# Side-chain replacements in an antibody Fv against a Zhongshania HPt domain-containing protein

The target is an HPt domain-containing protein from Zhongshania.

Target sequence: MSQNNKHTPESIDAQLAELQKGYISKLSEKLQAIMVLWNTYTANKNDADELHKLYRAVHSVAGTSAMLNITEVHQICAEIELILLQMLNPEADEISDHTKLHQLFSQLQILRSNHDFKAMPINLNEHLS

Starting Fv, numbered sequentially along each chain: VH: QVQLVQSGAEVRKPGASVKVSCKASGDTSTKLAISWVRQAPGQGLEWMGGIDSTINMLNYAQAFQGRVTITANESTSTAYMELSSLRSEDTAIYYCARLGTIYISFDYWGAGTLVTVSS VL: DIQMTQSPSTLSASIGDRVTITCRASEGITVYLAWYQQKPGKAPKLLIYKASTLQSGAPSRFSGSGSGTDFTLTISSLQPDDFATYYCQQSFNEFRTFGGGTKLEIK

The two are predicted to dock like this:
């Protein structure tokens, strides 16, 4: 019998836990890519294309980190995302002080450097495949 | 105006592989952010996975993990989806769709590629 | 994955009717929901993004509302061009899941 019962609640939780592990294994690279986009944007502040790329990258990590219980990464990225969204508003004045963004990106860099993402378990009863 | 041009229809036997391409043209000043979405006859849309080099994103839906490979060639603005170990239930139209930069949504779609898997 | 549940699966309506289609997410997705229209033999077309923002070129009779888990697409006065299948899709995270679709048919 080779049939695998992938639709049980325990099997679903095991699949989510495996997604979390896989995402965490890539998260350092994802955060580095975000840092590169931030550095590129600050070197080229009039480029709306670079701001949009940075926003998309930060949004993607923020939402996925929320789903996968990677709470500190989610919280920092969600805060960055709100600021970037304001900057993308065509009626918004340009933000003259990037101090808060520098602080938030520094916090992400510390998390990345320490490989300490503080992920919470997906489920109390994990199942190995 | 962005256009996504997909490769032509394919016929395969069960157990084979198929590789579908998606070339972006028009406004291609940004890196590719492409997802693949399939639709079996009379069925709904099913997200298969996506690639976005901007954020080192390469993700597959759990149902396709281990059978799908998504790649991109930025110099030709072309994304590829390869599906292996084909079964008859893999008969579907396979769409590529571009993830919009502001909208976080699929703003441009290819016309689709019919893949038929039959004995 | 975030599951997206659409209702109804099929809806019959007449030209001029006000039509409402609903979509529910299994988790909060804030406002990161899109609506697509698909006609037979054609690729889907983006109608609404971020729950309520109308895509450029989409008719103003389409509107979206909702946040969190419950979302609605409304067509204020149904036109012949609106008979199609409508899909919701979450854009909250990297796993872009779709709803099952709502087929809107002429009564």
């Amino acid at each position: 019998m080779s049939q695998n019962n992938k639709h049980t609640p325990e099997s679903i939780d095991a699949q989510l836990a495996e997604l979390q592990k896989g995402y965490i294994s890539k998260l350092s690279e994802k955060l580095q890519a975000i840092m590169v986009l931030w550095n590129t944007y600050t070197a080229n502040k009039n480029d709306a294309d670079e701001l949009h790329k940075l926003y998309r990258a930060v949004h993607s990590v923020a939402g996925t980190s929320a789903m996968l219980n990677i709470t500190e990464v989610h919280q920092i990225c969600a805060e960055i995302e709100l600021i970037l969204l304001q900057m993308l508003n065509p009626e918004a004045d340009e933000i003259s002080d990037h101090t808060k963004l520098h602080q938030l990106f520094s916090q992400l860099q510390i998390l990345r450097s320490n490989h300490d993402f503080k992920a919470m378990p997906i489920n109390l009863n994990e199942h190995l495949s | 105006q962005v256009q996504l041009v997909q490769s032509g229809a394919e016929v395969r036997k069960p157990g084979a592989s198929v590789k579908v391409s998606c070339k972006a043209s028009g406004d291609t000043s940004t890196k590719l952010a492409i997802s693949w979405v399939r639709q079996a006859p009379g069925q709904g849309l099913e997200w298969m996975g996506g690639i976005d080099s901007t954020i080192n994103m390469l993700n597959y839906a759990q149902a396709f993990q281990g059978r799908v490979t998504i790649t991109a060639n930025e110099s030709t603005s072309t994304a590829y989806m390869e599906l292996s170990s084909l079964r008859s239930e893999d008969t579907a139209i396979y769409y590529c769709a571009r993830l919009g930069t502001i909208y976080i949504s699929f703003d441009y779609w290819g016309a689709g590629t019919l893949v038929t898997v039959s004995s | 994955d975030i599951q997206m549940t659409q209702s109804p699966s099929t809806l019959s309506a007449s030209i001029g009717d006000r039509v409402t289609i609903t979509c529910r997410a299994s988790e909060g997705i804030t406002v990161y929901l899109a609506w697509y229209q698909q006609k037979p033999g054609k690729a889907p077309k983006l109608l609404i993004y971020k729950a309520s923002t109308l895509q450029s070129g989409a008719p103003s009779r389409f509107s979206g509302s909702g946040s969190g888990t419950d979302f609605t697409l409304t067509i204020s006065s149904l036109q012949p061009d609106d008979f199609a299948t409508y899909y919701c899709q979450q854009s909250f995270n990297e796993f872009r899941t779709f709803g099952g679709g709502t087929k809107l048919e002429i009564k």

All structures and outcomes here are computed rather than measured, with each effect judged by comparing how the predicted interfaces score.

## 1. VL Glu94 to Tyr

Replacing VL Glu94, in CDR-L3, with Tyr ranks far worse than the starting design, which remains the running best. The glutamate forms a salt bridge with target Lys30, hydrogen-bonds to target Tyr23 and Thr64, and rests against target Ser60. The Tyr variant cannot be placed reliably on the target, so its contacts are unknown. A bulky, neutral ring is probably a poor substitute for the carboxylate in this polar network.

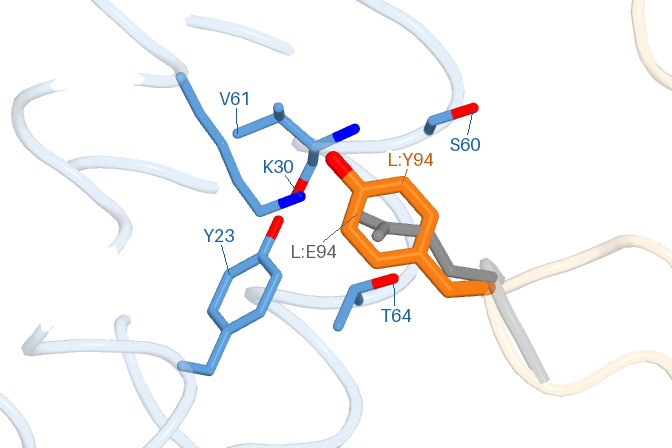
VL Glu94 to Tyr, overlaid on the earlier pose, with the old side chain gray, the new one orange, and target residues including Tyr23, Lys30 and Thr64 blue. Only one of the repeated predictions is pictured each time, with dashes for its possible hydrogen bonds; the discussion ignores those that don't recur across predictions.

## 2. VL Tyr32 to Arg

With VL Tyr32 in CDR-L1 changed to Arg, predicted binding is much weaker. The tyrosine lies against target His59 and hydrogen-bonds to target Tyr55 and Glu81. Arginine might seem a natural partner for that glutamate, yet no dependable complex emerges. The site may need a rigid ring holding a hydroxyl in place.

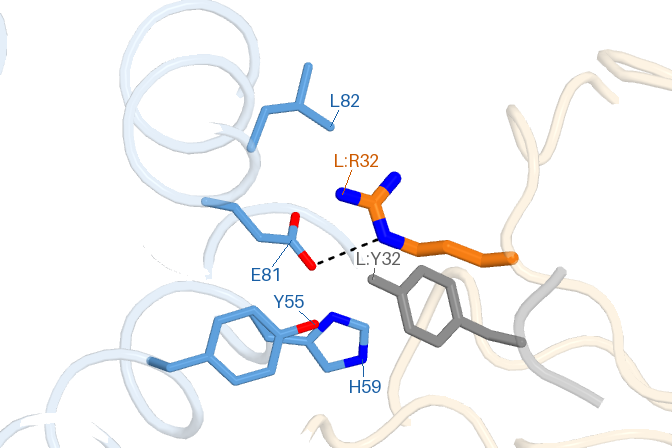
VL Tyr32 to Arg, beside target Tyr55, His59, Glu81 and Leu82.

## 3. VH Asp52 to Gln

VH Asp52 to Gln, in CDR-H2, is far inferior by the score. The aspartate makes a salt bridge with target Arg56, whereas the Gln variant has no well-defined binding mode. Glutamine can form hydrogen bonds but is longer and uncharged, so losing the charge pair is a likely cause.

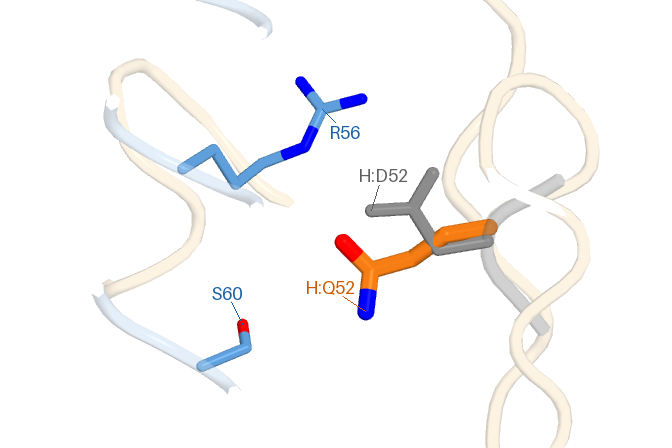
VH Asp52 to Gln, overlaid on the earlier pose near target Arg56 and Ser60.

## 4. VL Glu94 to Ser

Predicted binding is greatly reduced when VL Glu94 becomes Ser, and the placement of the Fv is uncertain. Serine has no charge to offer target Lys30 and is probably too short to bridge target Tyr23 and Thr64. Since both a large and a small hydroxyl-bearing residue fare badly, the missing carboxylate is a better explanation than crowding.

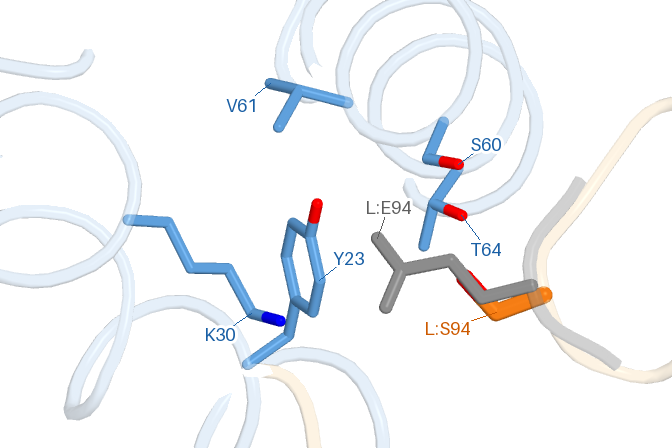
VL Glu94 to Ser, overlaid on the earlier pose near target Tyr23, Lys30, Ser60 and Thr64.

## 5. VL Phe95 to Leu

Changing VL Phe95 in CDR-L3 to Leu gives a design that ranks much worse. The phenyl ring sits on a hydrophobic patch formed by target Leu19 and Met67. Leucine keeps the nonpolar character but yields no trustworthy pose, suggesting that the ring's size or flat shape matters too.

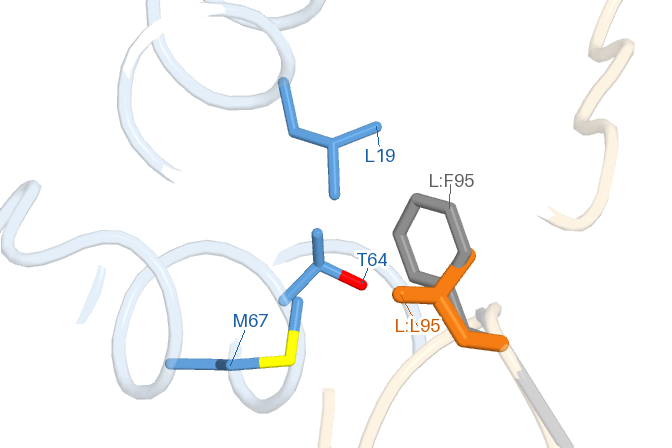
VL Phe95 to Leu, overlaid on the earlier pose near target Leu19, Thr64 and Met67.

## 6. VL Tyr32 to Leu

VL Tyr32 to Leu makes predicted binding far weaker. The variant's contacts cannot be read with confidence, but a leucine side chain cannot hydrogen-bond to target Tyr55 or Glu81 and offers target His59 no aromatic face. Together with the Arg result, this suggests that tyrosine's combination of ring and hydroxyl is what suits the site.

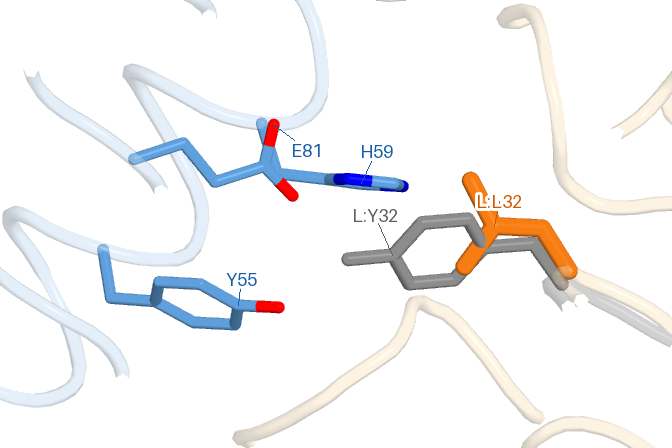
VL Tyr32 to Leu, overlaid on the earlier pose near target Tyr55, His59 and Glu81.

## 7. VL Phe95 to Gly

The design carrying VL Phe95 to Gly is greatly inferior by the score. Glycine removes the side chain that covers target Leu19 and Met67, and the prediction settles on no reliable arrangement. Added backbone flexibility may also disturb the neighbouring VL Glu94.

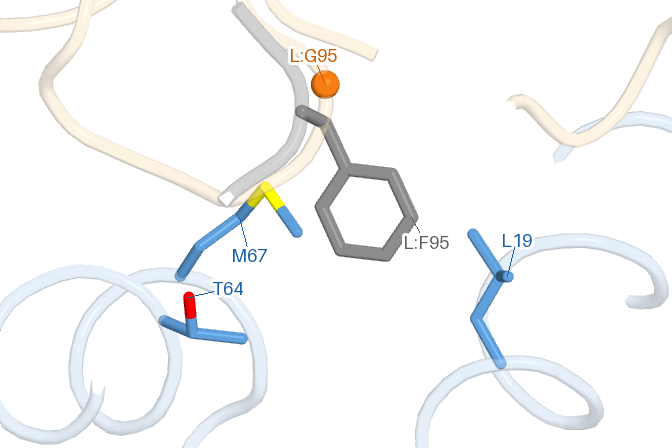
VL Phe95 to Gly, overlaid on the earlier pose near target Leu19, Thr64 and Met67.

## 8. VH Thr101 to Ile

Replacing VH Thr101 in CDR-H3 with Ile leaves predicted binding essentially unchanged. Threonine only grazes target His52 and Arg56, while isoleucine packs against that histidine. The closer contact brings no clear benefit, so the starting design is still the running best.

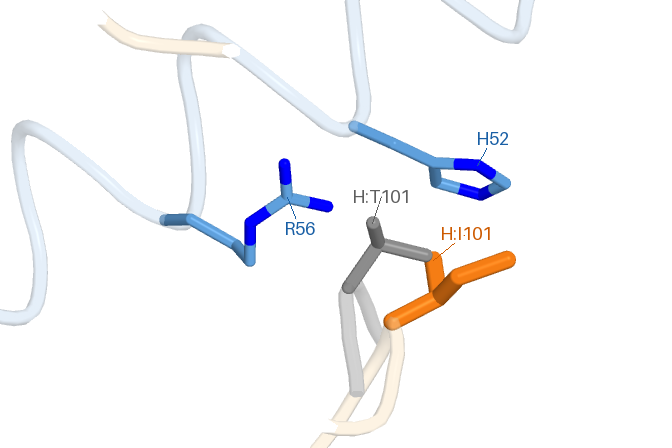
VH Thr101 to Ile, beside target His52 and Arg56.

## 9. VL Phe95 to Val

With VL Phe95 replaced by Val, predicted binding is sharply reduced. No convincing pose is found, and the short, branched side chain probably cannot span target Leu19 and Met67. Leu, Gly and Val all point to a need for a broad hydrophobic surface here.

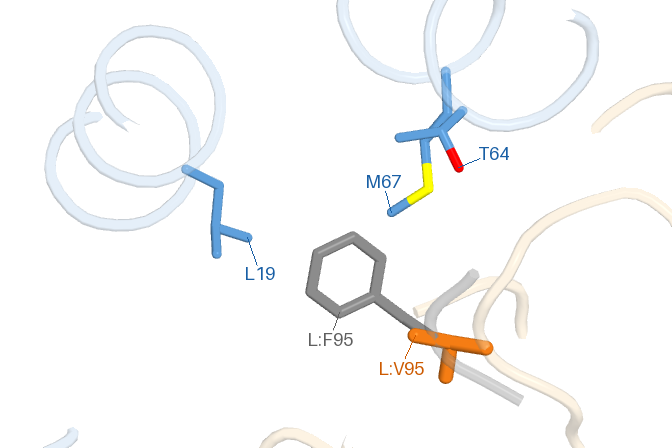
VL Phe95 to Val, beside target Leu19, Thr64 and Met67.

## 10. VH Thr54 to Ala

VH Thr54 to Ala, in CDR-H2, ranks better and becomes the running best. Threonine contacts target Leu37 and Lys53 and hydrogen-bonds to target Arg56; alanine keeps only the contact with the lysine. Elsewhere, VH Ile55 gains packing against target Lys53 and the framework residue VL Ile2 meets target Met67, while VH Leu99 loses its packing against target Arg56.

The smaller side chain may let neighbouring residues settle more favourably. Giving up a hydrogen bond need not be costly, since polar groups can bond to water instead.

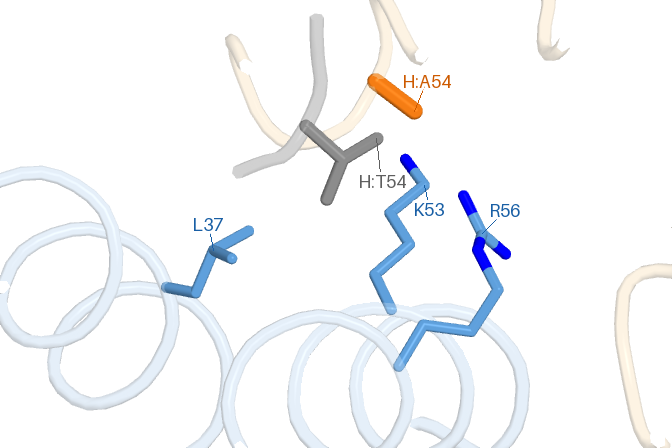
VH Thr54 to Ala, beside target Leu37, Lys53 and Arg56.

## 11. VL Asn93 to Met

Changing VL Asn93 in CDR-L3 to Met gives weaker predicted binding than the running best. Asparagine lies against target Gly63 and Thr64, whereas methionine contacts target Thr64 and Met67. Meanwhile, VL Phe95 loses its contact with target Met67, and VL Glu94 loses a hydrogen bond to target Thr64. The longer side chain appears to gain its new contact at its neighbours' expense.

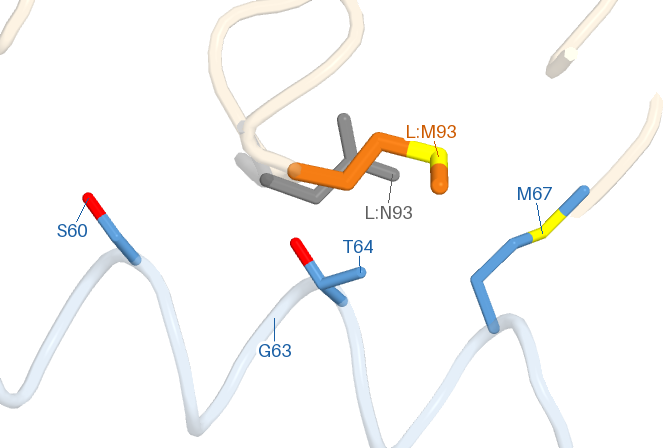
VL Asn93 to Met, beside target Ser60, Gly63, Thr64 and Met67.

## 12. VH Thr101 to Leu

Predicted binding is improved by VH Thr101 to Leu, which joins VH Ala54 in the running best. Leucine packs against target His52, which threonine only brushes. New hydrogen bonds also link the VH Tyr103 backbone to target Tyr55, and VL Tyr32 to target His59.

Isoleucine reaches target His52 too, without benefit, so that contact alone is an unlikely explanation. Leucine's different branching may seat CDR-H3 better. However, Ile was tried with VH Thr54 still present, so the comparison does not isolate side-chain shape.

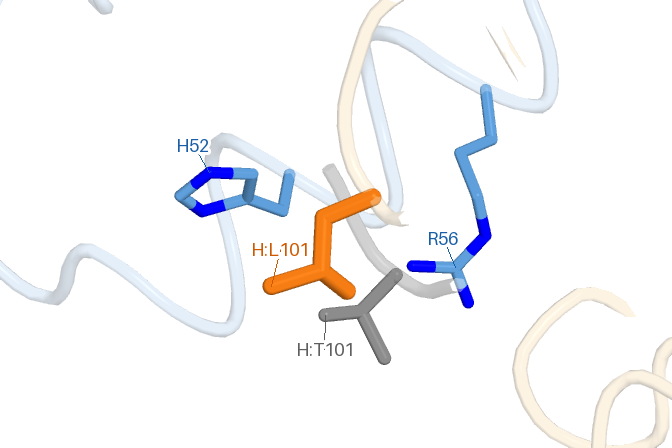
VH Thr101 to Leu, beside target His52 and Arg56.

## 13. VH Ile102 to Val

VH Ile102 to Val, in CDR-H3, ranks about level with the running best and is not kept. Isoleucine packs against target His52 and Leu88, while the shorter valine only skims these and target Tyr55 and Leu85. Close packing at this position seems to contribute little.

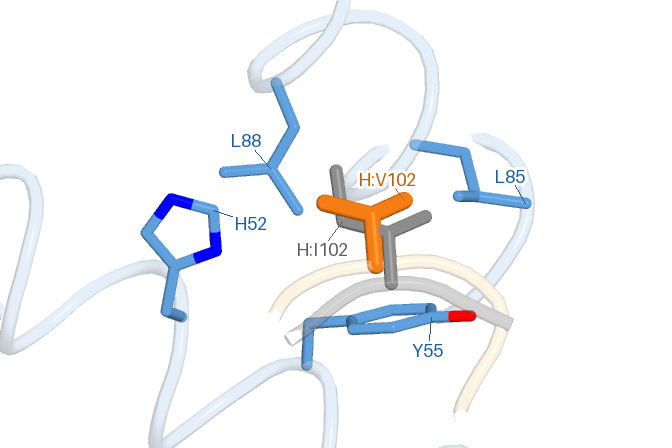
VH Ile102 to Val, beside target His52, Tyr55, Leu85 and Leu88.

## 14. VL Phe92 to Leu

When VL Phe92 in CDR-L3 becomes Leu, predicted binding is much weaker. Leucine preserves the backbone hydrogen bond to target His59 and the contact with target Gly63, but loses the packing against target Ala66. VH Met57 also loses its contact with target Ser60, and VH Tyr103 its backbone hydrogen bond to target Tyr55.

Glycine and alanine leave a shallow surface on a helix, which a flat ring can cover well. The losses in VH suggest that this fit also helps position the whole Fv.

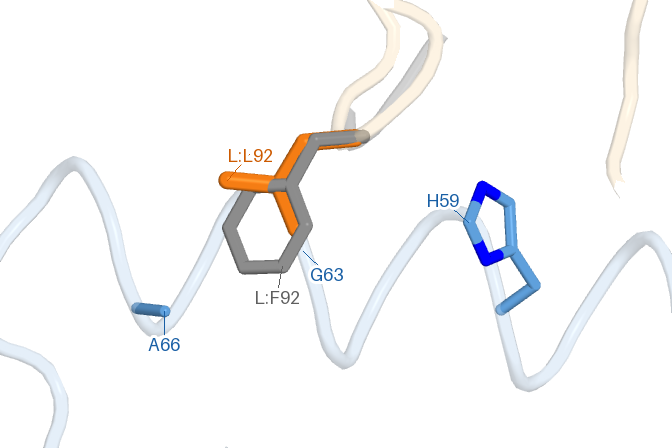
VL Phe92 to Leu, beside target His59, Gly63 and Ala66.

## 15. VH Thr30 to Ser

Replacing VH Thr30 in CDR-H1 with Ser is about equal by the score, so Thr stays. Threonine makes only glancing contact with target Asp49, while serine hydrogen-bonds to it. Competition from water may explain why the new bond adds so little.

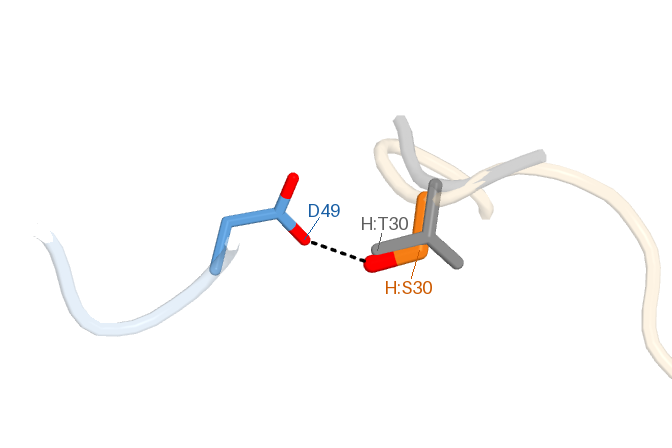
VH Thr30 to Ser, beside target Asp49.

## 16. VH Ala54 to Leu

VH Ala54 to Leu is inferior to the running best by the score. Leucine keeps alanine's contact with target Lys53 and also reaches target Arg56, which gains a hydrogen bond with the VH Leu99 backbone. However, VH Ile55 loses its packing against target Leu37 and Lys53, and the VH Tyr103 backbone bond to target Tyr55 disappears. With Ala ahead of both Thr and Leu, this position probably serves best by leaving room for VH Ile55.

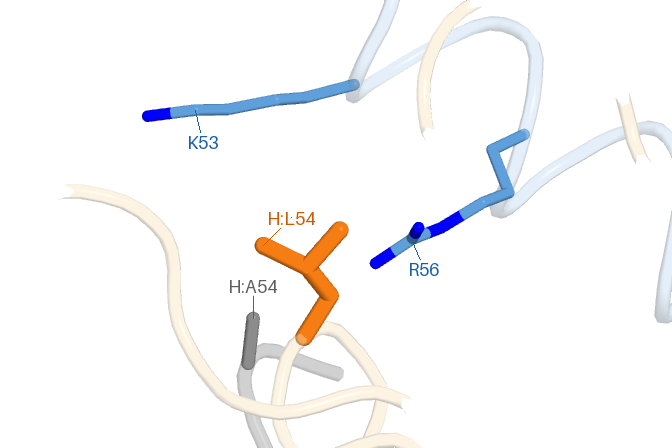
VH Ala54 to Leu near target Lys53 and Arg56, with the old binder overlaid on the new pose.

## 17. VH Ser53 to Leu

Predicted binding is reduced when VH Ser53, in CDR-H2, becomes Leu. Neither residue makes a consistent contact with the target, so direct contacts do not explain the result. Elsewhere, VH Met57 loses its packing against target Ser60, and hydrogen bonds disappear between VH Tyr103 and target Tyr55 and between VL Tyr32 and target His59. The extra bulk may alter the loop and shift how the Fv sits.

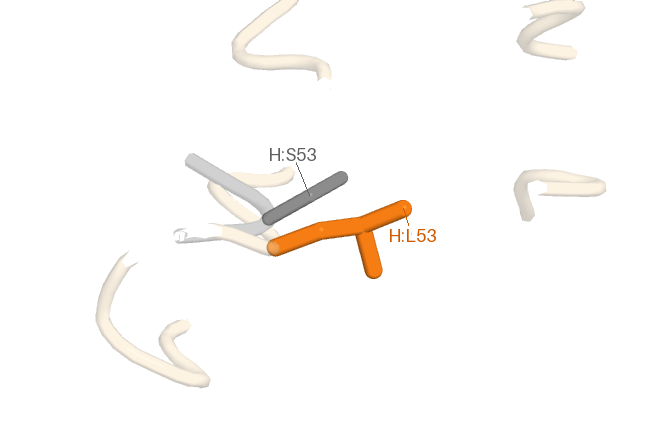
VH Ser53 to Leu, with no target residue near enough to be drawn.

## The overall best design

The best design carries VH Thr54 to Ala and VH Thr101 to Leu, with VL unchanged. It ranks far better than the start, and its interface is predicted with moderate confidence.

Final sequence: VH: QVQLVQSGAEVRKPGASVKVSCKASGDTSTKLAISWVRQAPGQGLEWMGGIDSAINMLNYAQAFQGRVTITANESTSTAYMELSSLRSEDTAIYYCARLGLIYISFDYWGAGTLVTVSS VL: DIQMTQSPSTLSASIGDRVTITCRASEGITVYLAWYQQKPGKAPKLLIYKASTLQSGAPSRFSGSGSGTDFTLTISSLQPDDFATYYCQQSFNEFRTFGGGTKLEIK

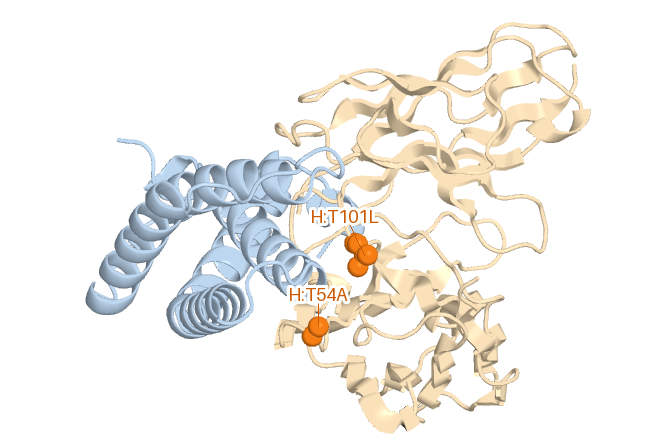
The final complex, with the target pale blue, the binder pale orange, and the replaced side chains VH Ala54 and VH Leu101 as orange spheres.

## What this target wants from a binder

The predictions favor acidic side chains opposite the target's basic ones: VL Glu94 for target Lys30 and its polar neighbours, and VH Asp52 for target Arg56. They also favor aromatic rings, with VL Tyr32 among target Tyr55, His59 and Glu81, VL Phe92 over target Gly63 and Ala66, and VL Phe95 on target Leu19 and Met67. These positions appear to carry the interface, since every replacement tried at them greatly weakens predicted binding.

Around them, the predictions favor a small Ala at VH position 54, beside the hydrophobic VH Ile55, and Leu at VH position 101 against target His52. Val at VH position 102 and Ser at VH position 30 are tolerated without gain. VH Ile104 lies against target Tyr55, Arg56 and His59, but, like VH Ile55, it is untested.

The predictions argue against removing the anchoring charges, exchanging the aromatic rings for nonaromatic side chains, and adding bulk at VH positions 53 and 54 or VL position 93. A new contact should always be weighed against what the rest of the interface loses.